The target is a HAD-superfamily hydrolase from Salinarchaeum.

Target sequence: MSETAVWFDLDGTLLQHERTFDAFVRDALVASGVVNPPEQAHDVFAERIFGALERCEDDPIERAFEAVDAQLGIDVDTAAAADAYREIEVDGTTLADGARETIDAAAERAAAVGVLSNGEGDLQRAKLDAHDLADAFDAVVISNEVGARKPDPEIFATAADRLSANGVDAAEHVFVADEYETDIGPAEQAGWSAIHVRNDEGPSGSVNRVGSLGTLLL

Starting minibinder sequence: MITISAKISESQYKELKELIKEAIESGDFTAADAFSAILYVLKNGEKDDKEWVWVSVDEVEEEL

Folding the sequences together gives this model.
């Protein structure tokens, strides 16, 4: 019987963002036809998207743009804005240096390798596709697809059950992640081991330098 | 700069130091080597009755 499954968080762990969050929102509005989006648009979007993801609501990106439209009165084509947002966020991600080698090391040594991520399902899977990682994992668990999110202990139980449903019964689970309060602490409380990856990167949402992650993950 | 850490027992920590030492002596020490050593001790190390501590790979490397 296989003994250990290794799980990776995506954003901040395997993937890094090259641009700030507000830049994604603004560019999505422009791409969908909004002229000179108000400065407040990203704050409205941010508040709504985090609430929608916290509650695992259907169509959370679309709902966040609906809030922008409703609160700011800027005639947003929400379907077009959501599609543009997903494309822009995917284009703005890079595979962290050393991440592929670390995934390979896990696959060679663990009984299974999975993804455990908060986020919107289509978006997170598009990120994996863009970096040729769509087939690299035995399970991909994304909070909005399963109706539970980190730090809720339920998502860790769901992840273990999903892997078991895929034919791998792991006695032990290891979570590799960058956020202590959302990821590491909760994983330990769920009875998992954790590997805390912390990088010395620039401002929030900026590109991680190649050497930073590579020092630890190459 | 990336810091990689894990919560391990004293017995696991002793084994981690040996694994890192061997990796350094074999050639270049990579992030994949550090991850593999930590994963090994988490998977295979005996848990003993000593207190569990957070240990970073950088701190182990400095000791060697």
């Amino acid at each position: 019987m296989s003994e250990t499954a290794v799980w990776f968080d995506l954003d901040g762990t395997l993937l890094q963002h090259e641009r700030t969050f507000d830049a994604f929102v603004r560019d999505a509005l422009v791409a969908s036809g909004v002229v000179n989006p108000p400065e407040q648009a990203h704050d409205v979007f941010a508040e709504r998207i985090f609430g929608a993801l916290e509650r695992c609501e259907d169509d959370p990106i679309e709902r966040a743009f609906e809030a922008v439209d409703a609160q700011l009165g800027i005639d947003v084509d929400t379907a077009a804005a959501a599609d543009a947002y997903r494309e822009i966020e995917v284009d703005g991600t890079t595979l962290a240096d050393g991440a592929r080698e670390t995934i390979d090391a896990a696959a060679e040594r663990a009984a299974a390798v999975g993804v455990l991520s908060n986020g919107e399902g289509d978006l997170q899977r598009a990120k994996l596709d863009a970096h040729d990682l769509a087939d690299a994992f035995d399970a991909v668990v994304i909070s909005n697809e399963v109706g539970a999110r980190k730090p809720d202990p339920e998502i860790f139980a769901t992840a273990a059950d999903r892997l078991s449903a895929n034919g791998v019964d792991a006695a032990e689970h290891v979570f590799v992640a960058d956020e202590y309060e959302t990821d590491i602490g909760p994983a330990e409380q769920a009875g998992w081991s954790a590997i805390h990856v912390r990088n010395d990167e620039g401002p929030s949402g900026s590109v991680n330098r190649v050497g930073s992650l590579g020092t630890l993950l190459l | 700069m990336i810091t990689i850490s894990a919560k391990i027992s004293e017995s696991q920590y002793k084994e981690l130091k040996e694994l890192i030492k061997e990796a350094i002596e074999s050639g270049d020490f990579t992030a994949a080597d550090a991850f593999s050593a930590i994963l090994y001790v988490l998977k295979n190390g005996e848990k003993d009755d000593k207190e569990w501590v957070w240990v970073s790979v950088d701190e182990v490397e400095e000791e060697l």

All structures and binding outcomes here are computed predictions, and none has been measured.

## Step 1: alanine 6 to phenylalanine

Binder Ala6, in the first strand, only grazes target Ala194. Against the target, phenylalanine here makes for a worse predicted binder. No reliable pose emerges, perhaps because the ring is too bulky for this site. The starting design remains the baseline.

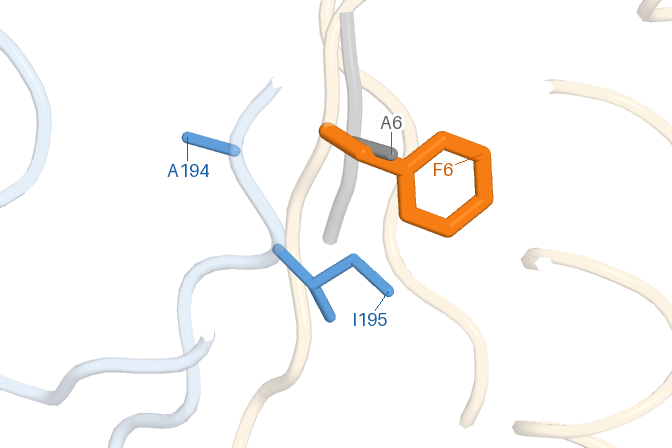
Alanine 6 (gray) to phenylalanine (orange), overlaid on the earlier pose, with target Ala194 and Ile195 in blue. Throughout, dashed lines are the polar contacts of just the one model drawn; the description keeps to bonds found in a majority of the models.

## Step 2: leucine 39 to alanine

Binder Leu39, in the second helix, rests against target Val6 and Arg109. With alanine, the binder is predicted to bind less tightly. It cannot be placed with confidence; a lone methyl group probably leaves a hydrophobic gap that leucine fills. Leu39 stays.

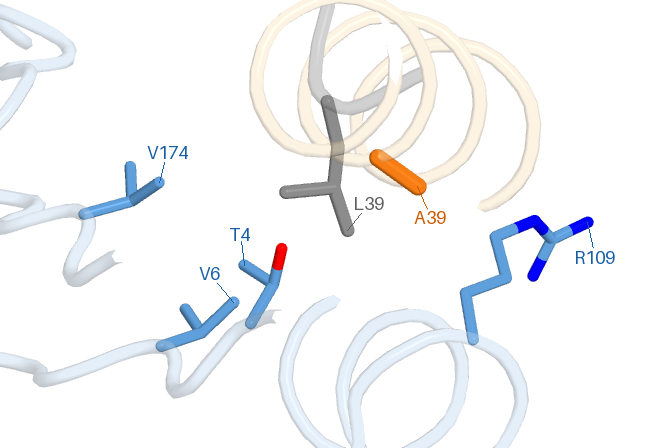
Leucine 39 to alanine, overlaid on the earlier pose, with target Thr4, Val6, Arg109 and Val174.

## Step 3: threonine 30 to valine

Binder Thr30 lies in a loop and has no persistent target contact. According to the prediction, valine makes the binder far worse at holding the target. No convincing pose remains. Contacts do not explain this, though threonine's hydroxyl may cap the helix that follows, which valine cannot do. Thr30 stays.

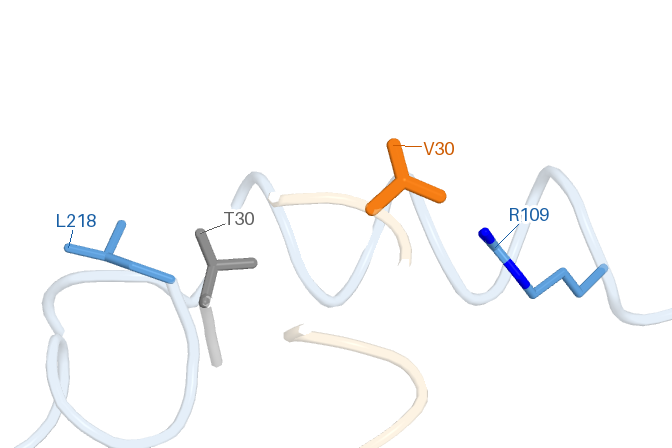
Threonine 30 to valine, overlaid on the earlier pose, with target Arg109 and Leu218.

## Step 4: serine 36 to alanine

Binder Ser36, which meets target Arg109 from the second helix, is changed to alanine. What follows for predicted binding is enhancement. The pose shifts, and Ala36 still lies against the same arginine. Alanine favors helices and may better suit the nonpolar stretch of arginine's side chain. This variant becomes the baseline.

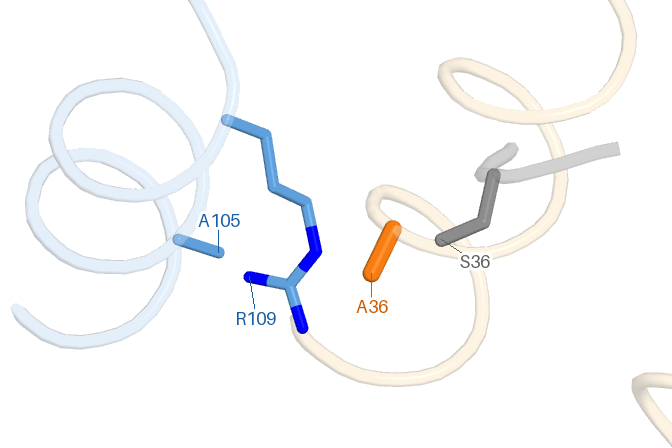
Serine 36 to alanine, with target Ala105 and Arg109.

## Step 5: lysine 43 to tryptophan

Binder Lys43, in the second helix, touches target Thr4 and hydrogen-bonds to the backbone of target Arg109. If the binder takes on tryptophan here, its engagement is expected to be severely impaired. The variant has no dependable pose. A rigid indole probably cannot reproduce the bond made by a long, flexible lysine. Lys43 stays.

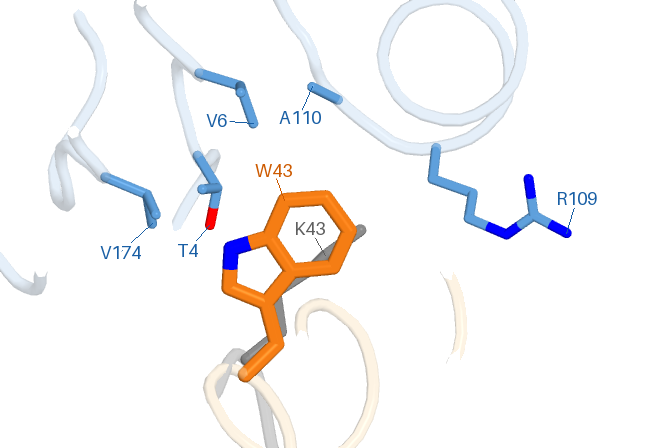
Lysine 43 to tryptophan, overlaid on the earlier pose, with target Thr4, Val6, Arg109, Ala110 and Val174.

## Step 6: alanine 31 to valine

Binder Ala31, at the start of the second helix, brushes target Thr102. Put simply, valine makes this binder stick more tightly in the prediction. Val31 lightly touches target Asp97 and Thr102. As the pose shifts, binder Tyr13, Phe35 and Glu63 gain contacts with target Leu213, Phe8 and Gly214, respectively, so the benefit may come largely from reseating the binder. Val31 joins Ala36 in the baseline.

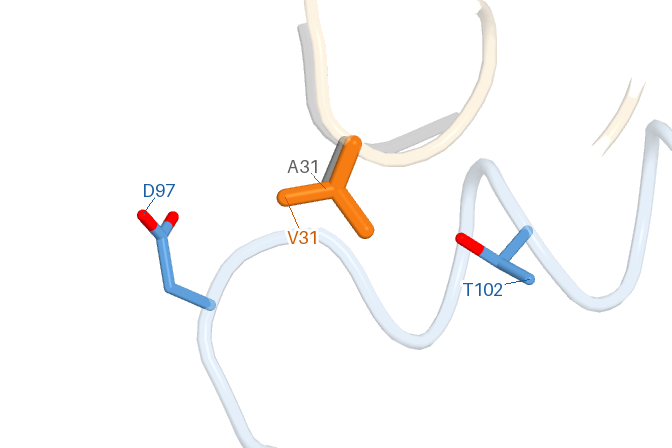
Alanine 31 to valine, with target Asp97 and Thr102.

## Step 7: valine 31 to glutamate

Binder Val31 is in light contact with target Asp97 and Thr102. Glutamate here makes for a far worse predicted binder. It finds no lasting partner, and binder Phe35 loses target Val6 and Phe8. Repulsion between the new carboxylate and target Asp97 is a plausible cause. Val31 stays.

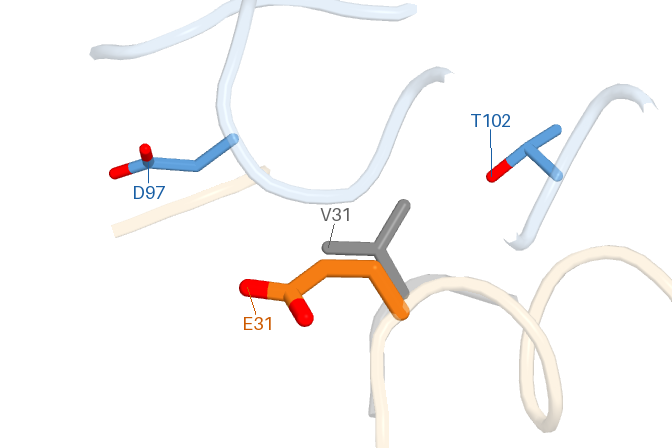
Valine 31 to glutamate, with target Asp97 and Thr102.

## Step 8: valine 55 to isoleucine

Binder Val55, in the second strand, sits against target Leu213. With isoleucine, the modelled binder appears to bind about as tightly. Ile55 grazes target Leu216 in a shifted pose, while binder Phe35 loses target Phe8 and binder Glu63 loses target Gly214. Those contacts seem dispensable, and either branched hydrophobic residue probably suits the strand. The baseline keeps Val55.

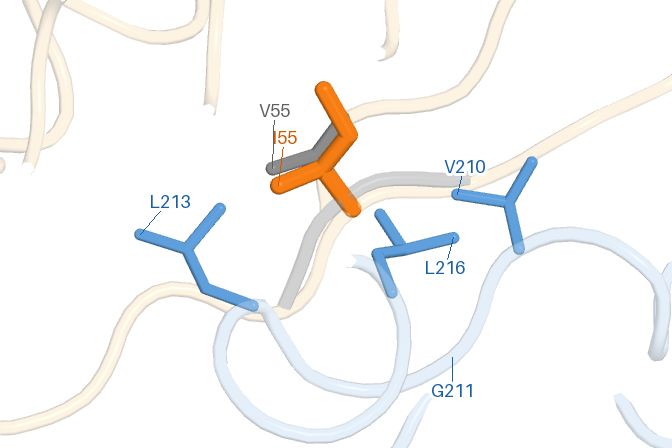
Valine 55 to isoleucine, with target Val210, Gly211, Leu213 and Leu216.

## Step 9: alanine 32 to tyrosine

Binder Ala32, in the second helix, lies against target Glu101. According to the prediction, tyrosine makes the binder much worse at holding the target.

Tyr32 reaches target Gly98 as well as Glu101, and the pose moves. Target Arg209 gains a salt bridge with binder Glu10 and contact with binder Tyr13, and binder Ile24 meets target Leu217. However, binder Met1 loses its backbone hydrogen bond with target Asp200, while binder Tyr13 and Phe35 leave target Leu213 and Val6, respectively. The large ring likely levers the binder out of a better fit. Ala32 stays.

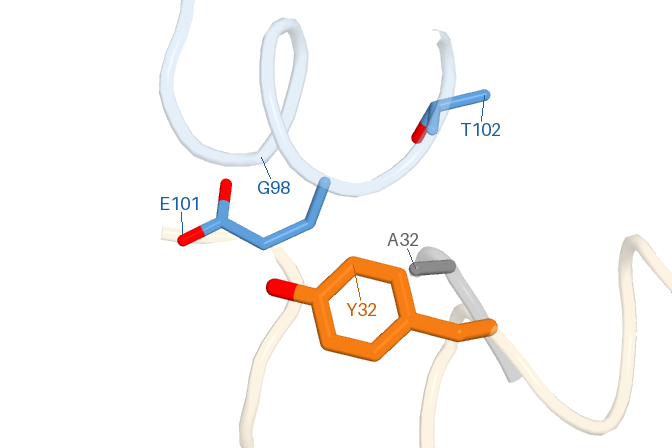
Alanine 32 to tyrosine, with target Gly98, Glu101 and Thr102.

## Step 10: asparagine 44 to tryptophan

Binder Asn44, a loop residue without a regular target partner, is changed to tryptophan. What follows for computed binding is impairment. Trp44 reaches target Met1, but the pose shifts and the contacts gained by binder Tyr13, Phe35 and Glu63 in step 6 disappear. Touching a possibly mobile chain end seems poor compensation for the altered seating. Asn44 stays.

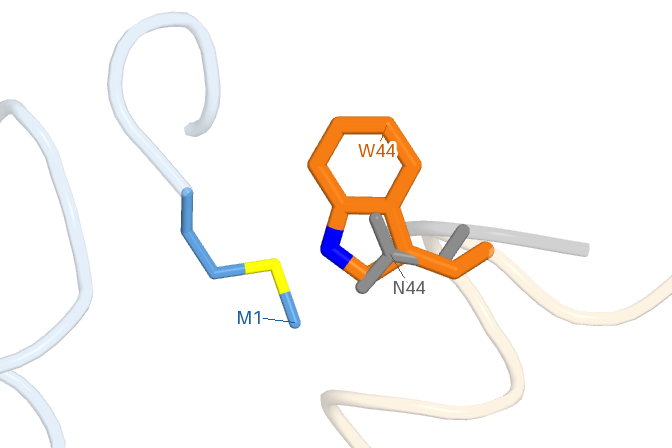
Asparagine 44 to tryptophan, with target Met1.

## Step 11: valine 31 to aspartate

Binder Val31 skims target Asp97 and Thr102. If the binder takes on aspartate here, its engagement is predicted to be greatly impaired. Asp31 grazes only target Asp97, and the pose shifts. Binder Met1 loses its backbone bond to target Asp200, and binder Phe35 loses target Val6 and Phe8. Both acidic substitutions fare badly, which points to charge more than length. Val31 stays.

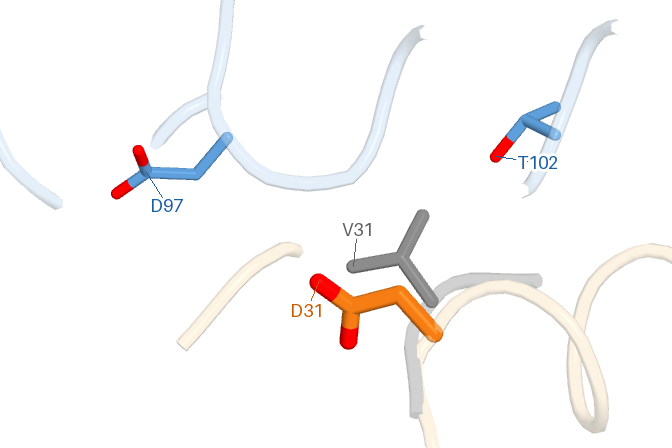
Valine 31 to aspartate, with target Asp97 and Thr102.

## Step 12: isoleucine 4 to leucine

Binder Ile4, in the first strand, makes only glancing contact with target Ile195, His196 and Val197. Put simply, leucine is predicted to make this binder stick more tightly. Leu4 settles against target Ile195 and Val197, although binder Glu63 loses target Gly214. Moving the branch one carbon outward probably gives a closer fit to this hydrophobic strand surface. Leu4 enters the baseline.

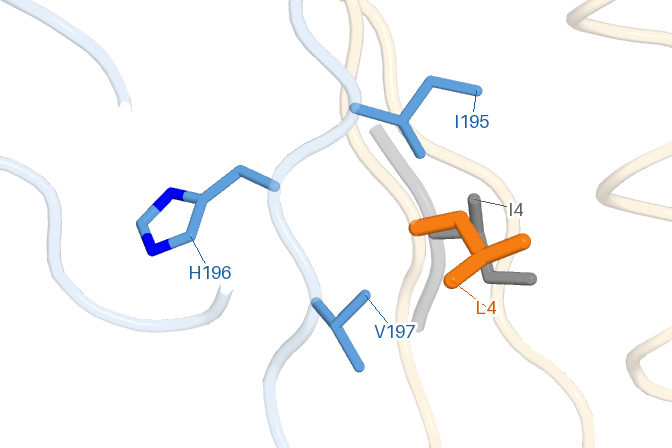
Isoleucine 4 to leucine, with target Ile195, His196 and Val197.

## Step 13: alanine 37 to asparagine

Binder Ala37, in the second helix, makes no sustained contact with the target. Asparagine here makes for a far worse binder in the prediction. No trustworthy pose results, and contacts offer no explanation. Asparagine, larger and less suited to helices, may disturb the binder's own fold. Ala37 stays.

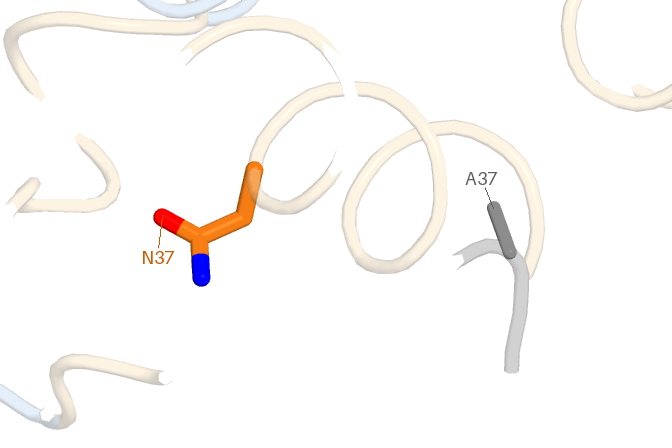
Alanine 37 to asparagine, overlaid on the earlier pose, with no target residue near enough to draw.

## Step 14: isoleucine 2 to alanine

Binder Ile2, in the first strand, leans on target Asp97. With alanine, the binder is expected to bind far less tightly. Ala2 just brushes target Arg198, the pose shifts, and binder Phe35 loses target Val176. Isoleucine's bulk may brace the strand and thereby help position the helix. Ile2 stays.

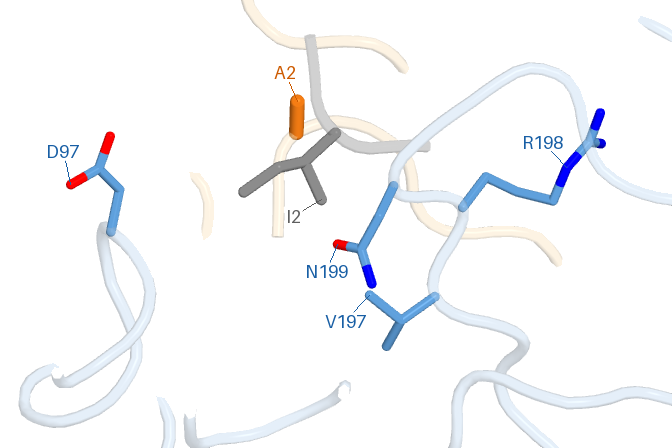
Isoleucine 2 to alanine, with target Asp97, Val197, Arg198 and Asn199.

## Step 15: valine 57 to serine

Binder Val57, in the second strand and without a stable target contact, is changed to serine. What follows for predicted binding is severe impairment. Ser57 has no lasting partner either, but the pose shifts and binder Trp54 loses target Gly211. The effect is probably indirect, with a small polar residue supporting the strand less well than valine. Val57 stays.

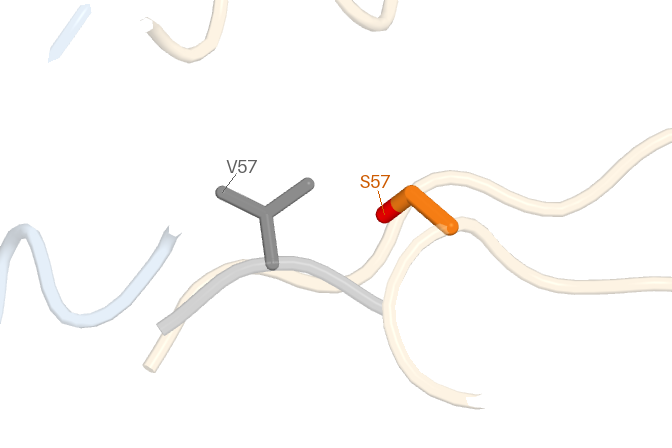
Valine 57 to serine, with the old binder overlaid on the new pose and no target residue near enough to draw.

## The resulting design

The best design carries isoleucine 4 to leucine, alanine 31 to valine and serine 36 to alanine. It is predicted to bind far better than the start, through a confidently modelled interface.

Final sequence: MITLSAKISESQYKELKELIKEAIESGDFTVADAFAAILYVLKNGEKDDKEWVWVSVDEVEEEL

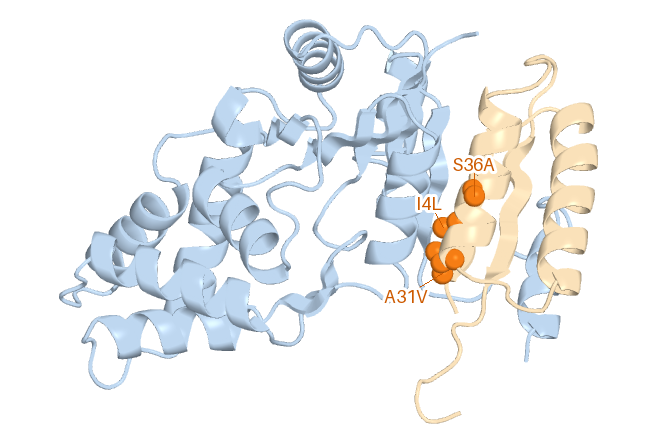
The final complex, with the target pale blue, the binder pale orange and the substituted side chains as orange spheres.

## What the target wants

The predictions favor a binder strand paired with the target's backbone: binder Met1, Thr3 and Ser5 hydrogen-bond to target Asp200, Arg198 and His196, respectively. Here they prefer isoleucine's bulk at binder position 2 and leucine's shape at position 4.

On the second helix, they favor a hydrophobic face. Binder Phe35, Ile38 and Leu42 gather around target Ile195, binder Leu39 covers target Val6 and Arg109, and binder Lys43 bonds to that arginine's backbone. Small nonpolar residues do best nearby, with valine at binder position 31 and alanine at 32 and 36.

Other modelled contacts are untested by substitution: binder Ile20 and Ile24 against target Leu213, a salt bridge from binder Lys47 to target Glu172, binder Trp52 around target Ile184, and binder Trp54 around target Pro203.

The predictions disfavor large aromatics at binder positions 6, 32, 43 and 44, negative charge at 31, and trimming 2 or 39 to alanine. They also favor keeping binder Thr30, Ala37 and Val57, which may maintain the fold that presents the interface.